# A nanobody against ribosomal RNA small subunit methyltransferase G

The target was ribosomal RNA small subunit methyltransferase G from Pseudomonadota.

Target sequence: MSNTENTLFEQGLQQGLQDLGLQLSSSQIAQLCQYAGLISKWNKVYNLTALRAQESILSHHLLDCLAVIAPLRNWAKEQGIQAPTILDVGSGAGLPGLVIAICQPDWQIHTIDTVGKKTAFMQQAAAQLQLKNTAVHHARVEELAKSIAQRFDLITSRAFSSLSDFLSLTTALLAPAGIWMAMKGKAPTPAEVAELEDLASGFHVKQVQALAVPQVQAERCLVWIEAKAP

Starting nanobody, numbered sequentially along the chain: QVQLVETGGGLVQAGGSLRLSCAASGNISDDDIMGWFRQAPGKQRELVAAIYYDGVAEYADSVKGRFTISRDNTKGSVYLQMNSLKPEDTAVYYCAALIGLFFPDDDDYWGRGTQVTVSS

Modelled complex:
């Protein structure tokens, strides 16, 4: 990115952080700017020269992910968890996982994706950003559940084809009293909620939380899901 | 399984117009970036235009000002209005649903393509 593009991006980021009421250190802001630059560089490697989307990277991806930080902080505080362990499924370039890792350096963030090129990018990004609180998995979630002992206080995703599949495939990875936080555009309908709660695996939608994402003119929400009590 | 089906291709004289349509079936996330790519014989597939859920659009420099992408989220459809067509626009045009902001790859959803041929 040019010096002018970097300046405009950082100004837009700082305005978005202000609109979210989110205070980050100067080093965290620098990490977010560097991360956006790595995404842009990766796009160039794939000859995506038509995408001049620094503004779209900021609004539709970075600010979208930053909008979950206050909800996550509130959840951890209400649960009394000082340093939760979080799994981001289908993380792609690490969204939201690496953004959470930047914003919460004392939390442990795992990301998983089945696509090797995407996990290679996430590993490179974590190294260049000097993140010490991340683990990147190139695996299917079913395989991860069998290969590690870690269970997660929270499981999130921004990239799933169906909510029921996301929940069913990740249940074995959830810690006792753990929770899912699914990132969605439109809230699920009452019929979709009812269908989800009728599944044999036992899910309960605890809350549908509306989000306002700066510079994005679309409905965004978080769906908080628990396992049903026996 | 997601399927994308393109329609609206064909043969057109230089300076003419075509409108491509793409219908999606299956469970596409509201957050997916939709787009049009094209591939001429012997060339790499290239991005033509992309559009976010909220209507923010981006274009290749070669088509900017001539092509317009649009999206109907209620139908799960994406469209490409192609005006002032040039012989250089001759290609197979593919509809795609891209996961997140990122790089198209084989794991994204792709249509089978529709031929556009612009004669001089």
């Amino acid at each position: 990115m040019s010096n002018t593009e970097n300046t405009l991006f950082e100004q837009g980021l700082q305005q978005g952080l202000q609109d979210l009421g989110l205070q980050l250190s100067s080093s965290q802001i620098a990490q977010l700017c560097q991360y956006a630059g790595l995404i842009s560089k990766w796009n160039k490697v794939y000859n995506l020269t038509a995408l001049r989307a620094q503004e779209s990277i900021l609004s539709h991806h970075l600010l979208d992910c930053l909008a979950v930080i206050a909800p996550l902080r509130n959840w951890a505080k209400e649960q009394g968890i000082q340093a939760p362990t979080i799994l981001d499924v289908g993380s792609g370039a690490g969204l939201p996982g690496l953004v959470i890792a930047i914003c919460q350096p004392d939390w442990q963030i795992h990301t998983i994706d089945t696509v090797g090129k995407k996990t290679a990018f996430m590993q490179q990004a974590a190294a260049q950003l000097q993140l010490k609180n991340t683990a990147v998995h190139h695996a299917r979630v079913e395989e991860l559940a069998k290969s590690i002992a870690q269970r997660f206080d929270l499981i999130t995703s921004r990239a799933f084809s169906s909510l029921s599949d996301f929940l069913s495939l990740t249940t074995a990875l959830l810690a006792p009293a753990g929770i899912w936080m699914a990132m969605k555009g439109k809230a699920p309908t009452p019929a979709e909620v009812a269908e989800l709660e009728d599944l044999a695996s036992g899910f309960h939608v605890k809350q549908v939380q509306a989000l306002a994402v700066p510079q994005v003119q679309a409905e965004r929400c978080l769906v908080w899901i628990e396992a049903k009590a026996p | 399984q997601v399927q994308l089906v393109e329609t609206g291709g064909g043969l057109v004289q230089a300076g003419g117009s075509l409108r491509l349509s793409c219908a999606a079936s299956g469970n596409i996330s509201d957050d997916d970036i939709m787009g049009w790519f094209r591939q001429a014989p012997g060339k790499q597939r290239e991005l033509v235009a992309a559009i976010y859920y909220d209507g923010v659009a981006e274009y290749a420099d070669s088509v900017k000002g001539r092509f317009t992408i649009s999206r109907d989220n209620t139908k799960g459809s994406v469209y490409l209005q192609m005006n002032s067509l040039k012989p250089e626009d001759t290609a197979v045009y593919y509809c795609a649903a891209l996961i997140g902001l990122f790089f198209p790859d084989d794991d994204d959803y792709w249509g089978r393509g529709t031929q556009v041929t612009v004669s001089s």

All structures here were predicted, and every verdict on binding came from scoring those models rather than from measurement.

## The far end of CDR3

The first mutant changed the binder's Asp107 to Glu, where the aspartate had only grazed target Val115. It scored above the start and became the working design. Glu107 hydrogen-bonded to target Thr114, despite lying near the like-charged Asp113. The extra methylene probably supplied the reach, and binder Asp31 and Asp54 also gained hydrogen bonds to the target backbone.

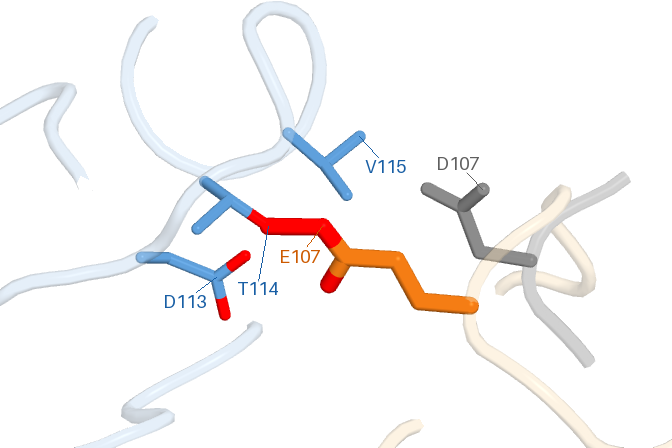
Asp107 to Glu beside target Asp113, Thr114 and Val115, with the old side chain gray, the new one orange and target residues blue. Only one of the repeated predictions is pictured each time, with dashes for its possible hydrogen bonds; the discussion ignores those that don't recur across predictions.

Next came Glu107 to Tyr, replacing the carboxylate bonded to target Thr114. This mutant scored far below the working design, with no reliable placement on the target. Removing the charge near Asp113 was evidently not enough, and the ring may have been too bulky for this spot.

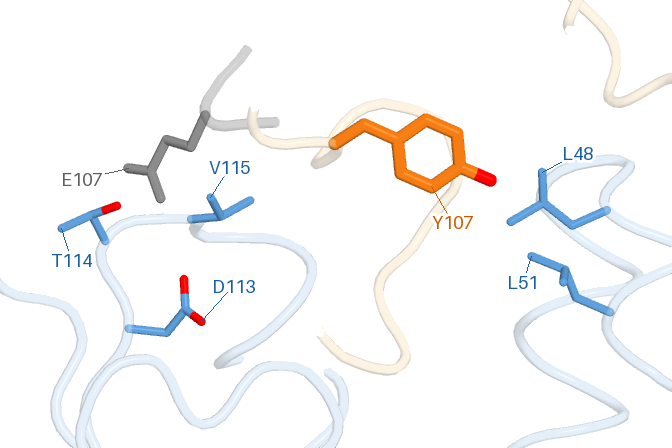
Glu107 to Tyr, laid onto the earlier pose, near target Asp113, Thr114 and Val115.

## CDR2 and the neighbouring loops

Tyr52 to Val was paired with Tyr53 to Asn. The binder's Tyr52 had rested against target Ser56 and His60 and hydrogen-bonded to His61, while Tyr53 only brushed Ala218. The pair scored far below the working design, and its binding mode was uncertain. Tyr52 had more to lose, making its replacement the likelier cause.

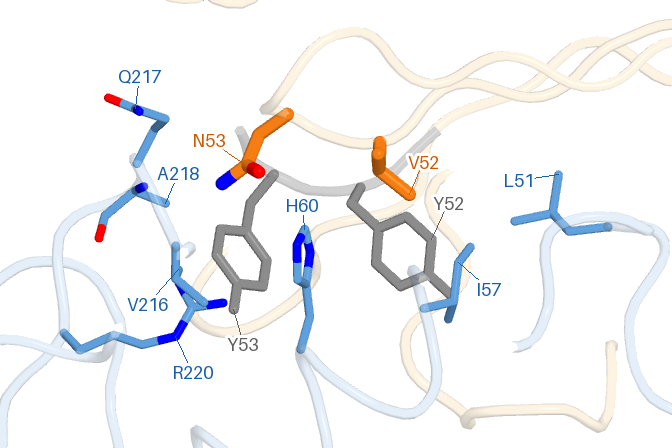
Tyr52 to Val and Tyr53 to Asn, with target Ile57, His60 and Ala218.

Another mutant combined Asp54 to Ser with Asp105 to Glu. Asp54 had hydrogen-bonded to target His60 and the Gln217 backbone; Asp105, in CDR3, had touched Val115 and formed a salt bridge with Lys118. The score fell far below the working design's, and no dependable complex emerged. Serine may have been too short to span both partners, or glutamate too long for the bridge.

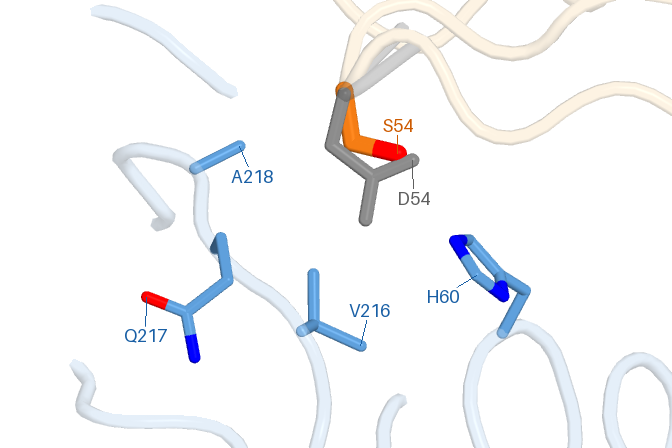
Asp54 to Ser, laid onto the earlier pose, near target His60 and Gln217.

Three aspartates then changed together: Asp30 to Ala, Asp31 to Thr and Asp54 to Gln. In CDR1, Asp30 had formed a salt bridge with target Lys186, and Asp31 had bonded to Arg220 and the Gly185 backbone. Asp54 had linked His60 and Gln217. This mutant scored far below the working design and could not be placed with confidence. Stripping negative charge from opposite a basic patch plausibly hurt, though no single mutation could be blamed.

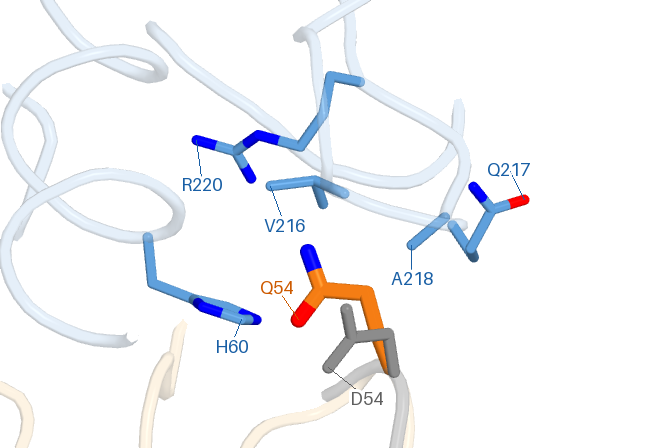
Asp54 to Gln, laid onto the earlier pose, near target His60, Gln217 and Arg220.

The next mutant carried Ala50 to Gly, Tyr52 to Arg and Tyr109 to Thr. Ala50 and Tyr109 had only skimmed target Leu51 and Ser161, respectively, whereas Tyr52 engaged Ser56, His60 and His61. It came in far below the working design, its position unresolved. A flexible, charged arginine was perhaps a poor substitute for a flat ring against the histidines.

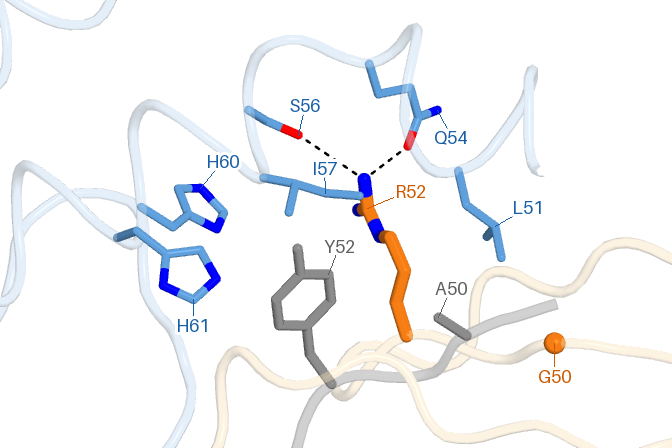
Tyr52 to Arg and Ala50 to Gly, with target Leu51, Ser56, His60 and His61.

Glu58 to Leu came with Leu101 to Phe. Glu58 had lain against target Ala50, Leu51 and Ala53, hydrogen-bonding to Ser56 and the Leu51 backbone; Leu101, in CDR3, had no consistent partner. The mutant scored far above the working design, and both mutations were carried forward. The nanobody shifted, with Leu58 meeting target Leu48, Arg52 and Ser56, and Phe101 lightly touching Leu95 and Arg158. This partly nonpolar surface may have preferred leucine to a carboxylate, which is costly to strip of water, but the two mutations were never separated.

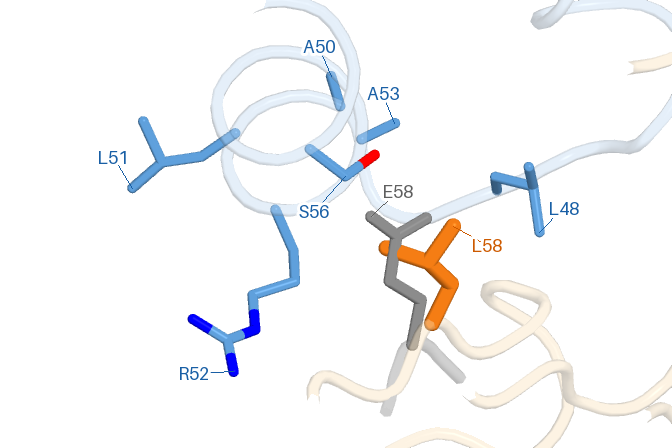
Glu58 to Leu among target Leu48, Arg52 and Ser56.

Tyr52 to Phe removed just a hydroxyl, from a residue that now hydrogen-bonded to target Ser56 and His61 and lay against His60. The result scored far below the working design, with no trustworthy docked arrangement. Because phenylalanine kept the ring, this pointed to the hydroxyl's hydrogen bonding as an important anchor.

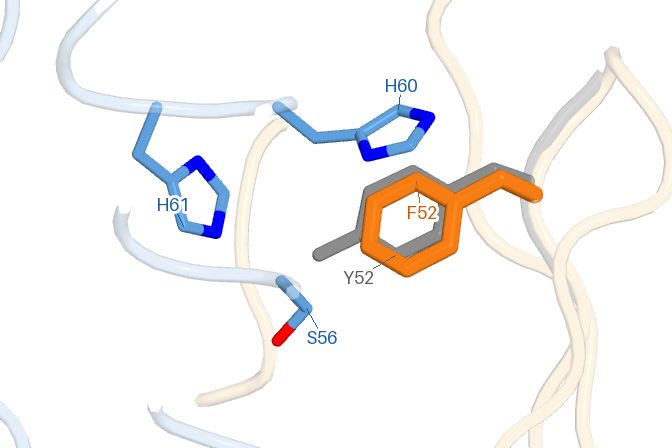
Tyr52 to Phe beside target Ser56, His60 and His61.

## CDR3 and CDR2 around target His61

One mutant brought together Tyr53 to Val, Ile99 to Lys and Gly100 to Asn. Tyr53 had by now hydrogen-bonded to target Lys186, Ile99 touched Ala159, and Gly100 had no stable contact. The trio scored above the working design and replaced it. Lys99 stretched along target Ala159, Phe160 and Ser161, Asn100 lightly met His61 and the Gly90 to Gly92 loop, and Val53 only brushed Ala218. Binder Phe101 gained contact and a backbone hydrogen bond with target Tyr46. A broader CDR3 footprint may have outweighed the lost bonds from Tyr53 to Lys186 and from Tyr52 to Ser56.

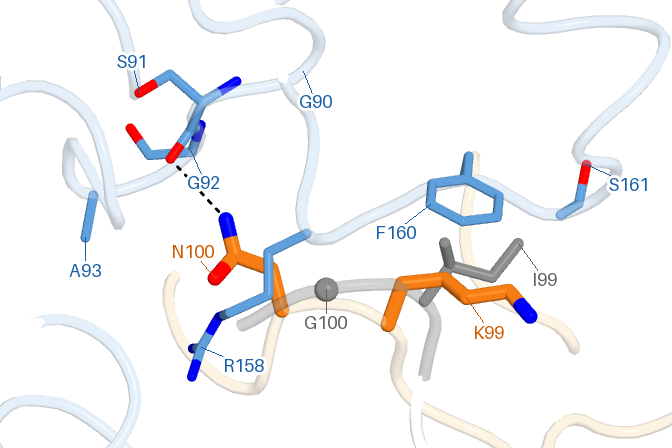
Gly100 to Asn and Ile99 to Lys, with target Gly90, Ser91, Gly92, Phe160 and Ser161.

Tyr52 to Gln was then joined by Leu98 to Val. The tyrosine still contacted target Ser56, His60 and His61, while Leu98 only grazed Tyr46. Scoring far below the working design, this mutant had no convincing placement. Glutamine could offer hydrogen bonds, but presumably lacked the ring's rigidity and broad face.

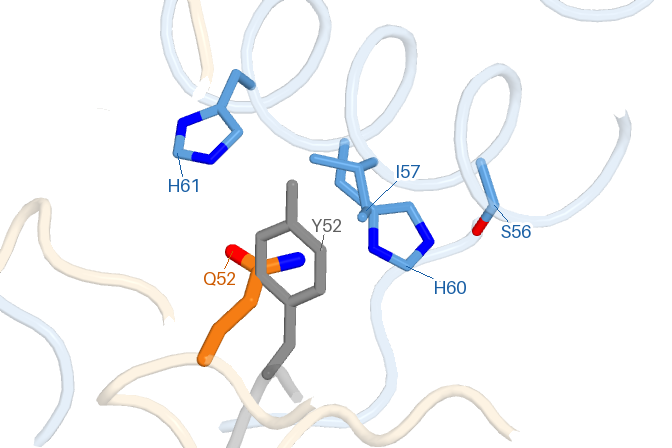
Tyr52 to Gln near target Ser56, His60 and His61.

Tyr52 to Trp and Asp105 to Gly altered the hydrogen-bond partner of target His61 and the salt-bridge partner of Lys118. Together they scored far below the working design. Trp52 stayed against Ser56 and His60 but lost His61, and Gly105 held nothing steadily. Binder Glu107 took over the bridge to Lys118, apparently without making up for those losses.

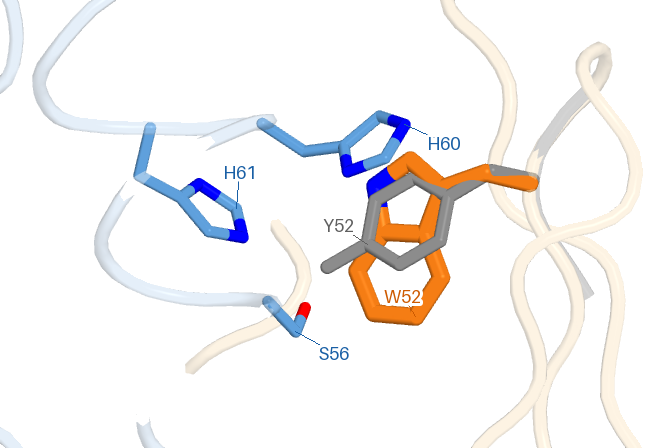
Tyr52 to Trp beside target Ser56, His60 and His61.

Asp31 to Thr was next combined with Phe102 to Met. Asp31 had bonded to target Arg220 and the Gly185 backbone. Phe102 had filled a largely hydrophobic pocket lined by Ile39, Asn43, Leu48, Ile57, His61, Ala93 and Leu95. The score landed far below the working design's. Thr31 made no lasting contact, although binder Asp32 picked up Arg220. Met102 lost Asn43, Leu48 and Ile57, and binder Phe101 let go of Tyr46, suggesting that the slimmer side chain underfilled the pocket and loosened the loop.

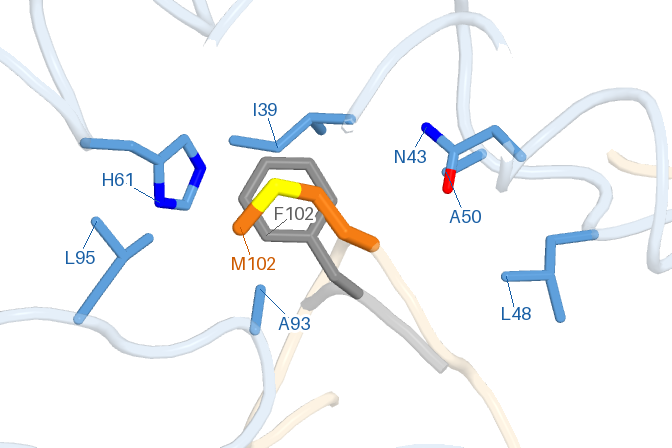
Phe102 to Met among target Ile39, Leu48, His61, Ala93 and Leu95.

Tyr52 to Asp, on its own, replaced the ring lying against target Ser56, His60 and His61. This mutant scored far below the working design, and the prediction could not settle on a complex. Aspartate was probably too short to reproduce either the packing or the bond to His61.

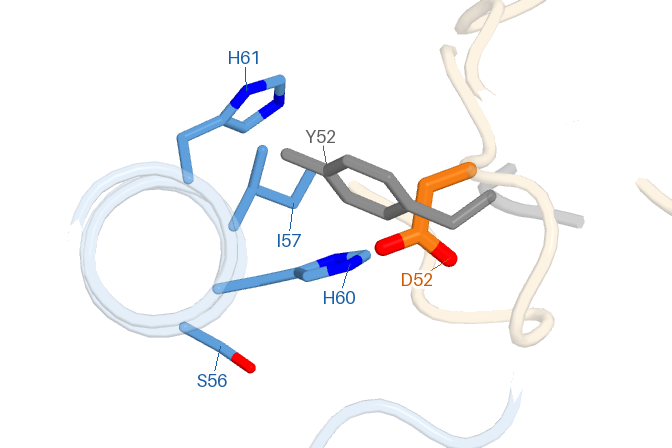
Tyr52 to Asp near target Ser56, His60 and His61.

Phe101 to Leu, Phe102 to Asn and Tyr109 to His were made together. Phe101 had contacted target Tyr46 and His61, Phe102 had occupied the pocket, and Tyr109 had just reached Ser161. The combination scored far below the working design, with no credible binding mode. A small polar amide in a greasy pocket was the likeliest problem, though the other mutations may have contributed.

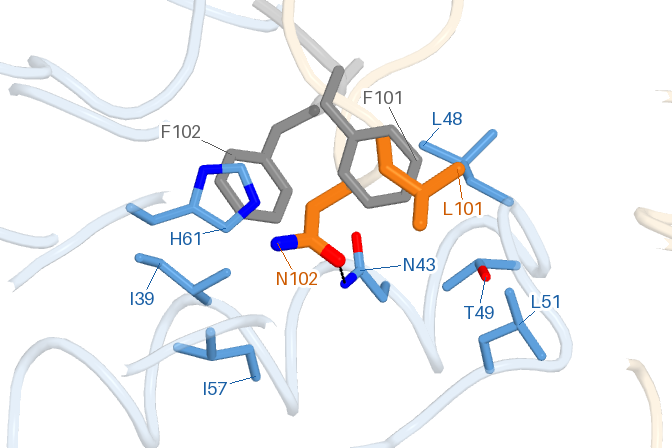
Phe102 to Asn and Phe101 to Leu, with target Ile39, Leu48, Ile57 and His61.

Lys99 to Asn accompanied Phe102 to Tyr, shortening the residue along target Ala159 to Ser161 and adding a hydroxyl to the ring in the pocket. The pair scored far below the working design. Asn99 only grazed Ala159. Tyr102 gained a backbone hydrogen bond to Asn43 but lost Leu48, Ala93 and Leu95, while binder Phe103 lost Asn43 and Lys117. The hydroxyl may have kept the ring from seating fully, with the shorter Asn99 adding to the cost.

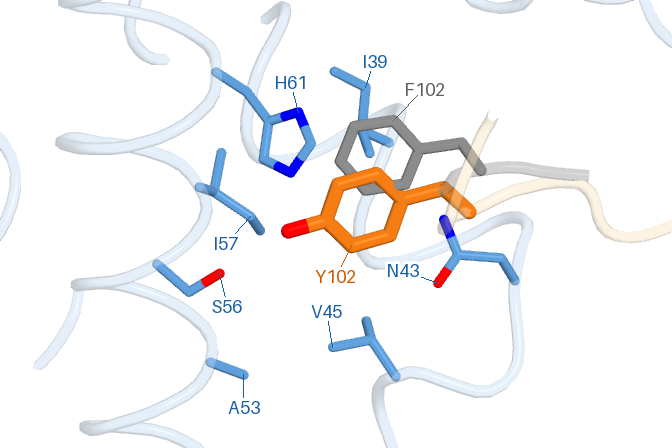
Phe102 to Tyr among target Ile39, Asn43, Ile57 and His61.

## The whole interface

The best design carried Tyr53 to Val, Glu58 to Leu, Ile99 to Lys, Gly100 to Asn, Leu101 to Phe and Asp107 to Glu. It scored far above the start, with a confidently predicted interface.

Its sequence was: QVQLVETGGGLVQAGGSLRLSCAASGNISDDDIMGWFRQAPGKQRELVAAIYVDGVALYADSVKGRFTISRDNTKGSVYLQMNSLKPEDTAVYYCAALKNFFFPDDEDYWGRGTQVTVSS

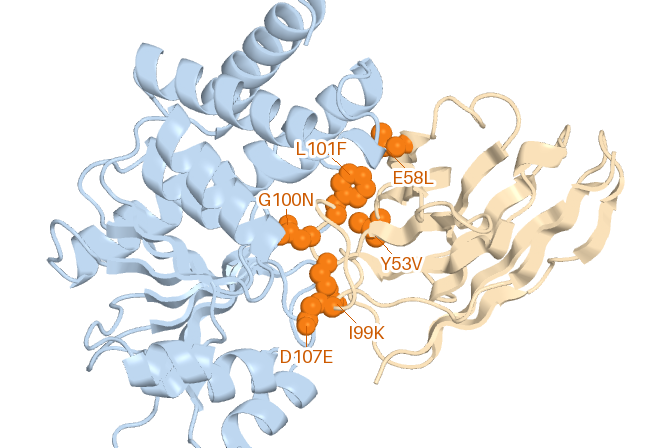
The final complex, with the target pale blue, the binder pale orange and side chains that differ from the start as orange spheres.

The predictions favored an aromatic core in CDR3: Phe102 in the pocket by target Ile39, Leu48 and Leu95, Phe101 against Tyr46 and His61, and Phe103, which was never varied, against Trp42 and Phe121. In CDR2 they favored tyrosine at binder position 52, offering both a ring for target His60 and a hydroxyl for His61. Leu58 near target Ser56 and the long Lys99 along Ala159 to Ser161 also fitted, though each arrived with other mutations.

Around that core, the models favored binder aspartates: Asp31 facing target Arg220, Asp54 facing His60 and Gln217, and Asp105 facing Lys118. Glutamate was preferred at binder position 107, although its bond to Thr114 was not a steady feature of the final model.

The clearest things to avoid, by these predictions, were replacing Tyr52, even with phenylalanine, and putting tyrosine at 107. Slimmer or more polar residues at 102 and changes to those aspartates also looked unfavorable, on the weaker evidence of combined mutations.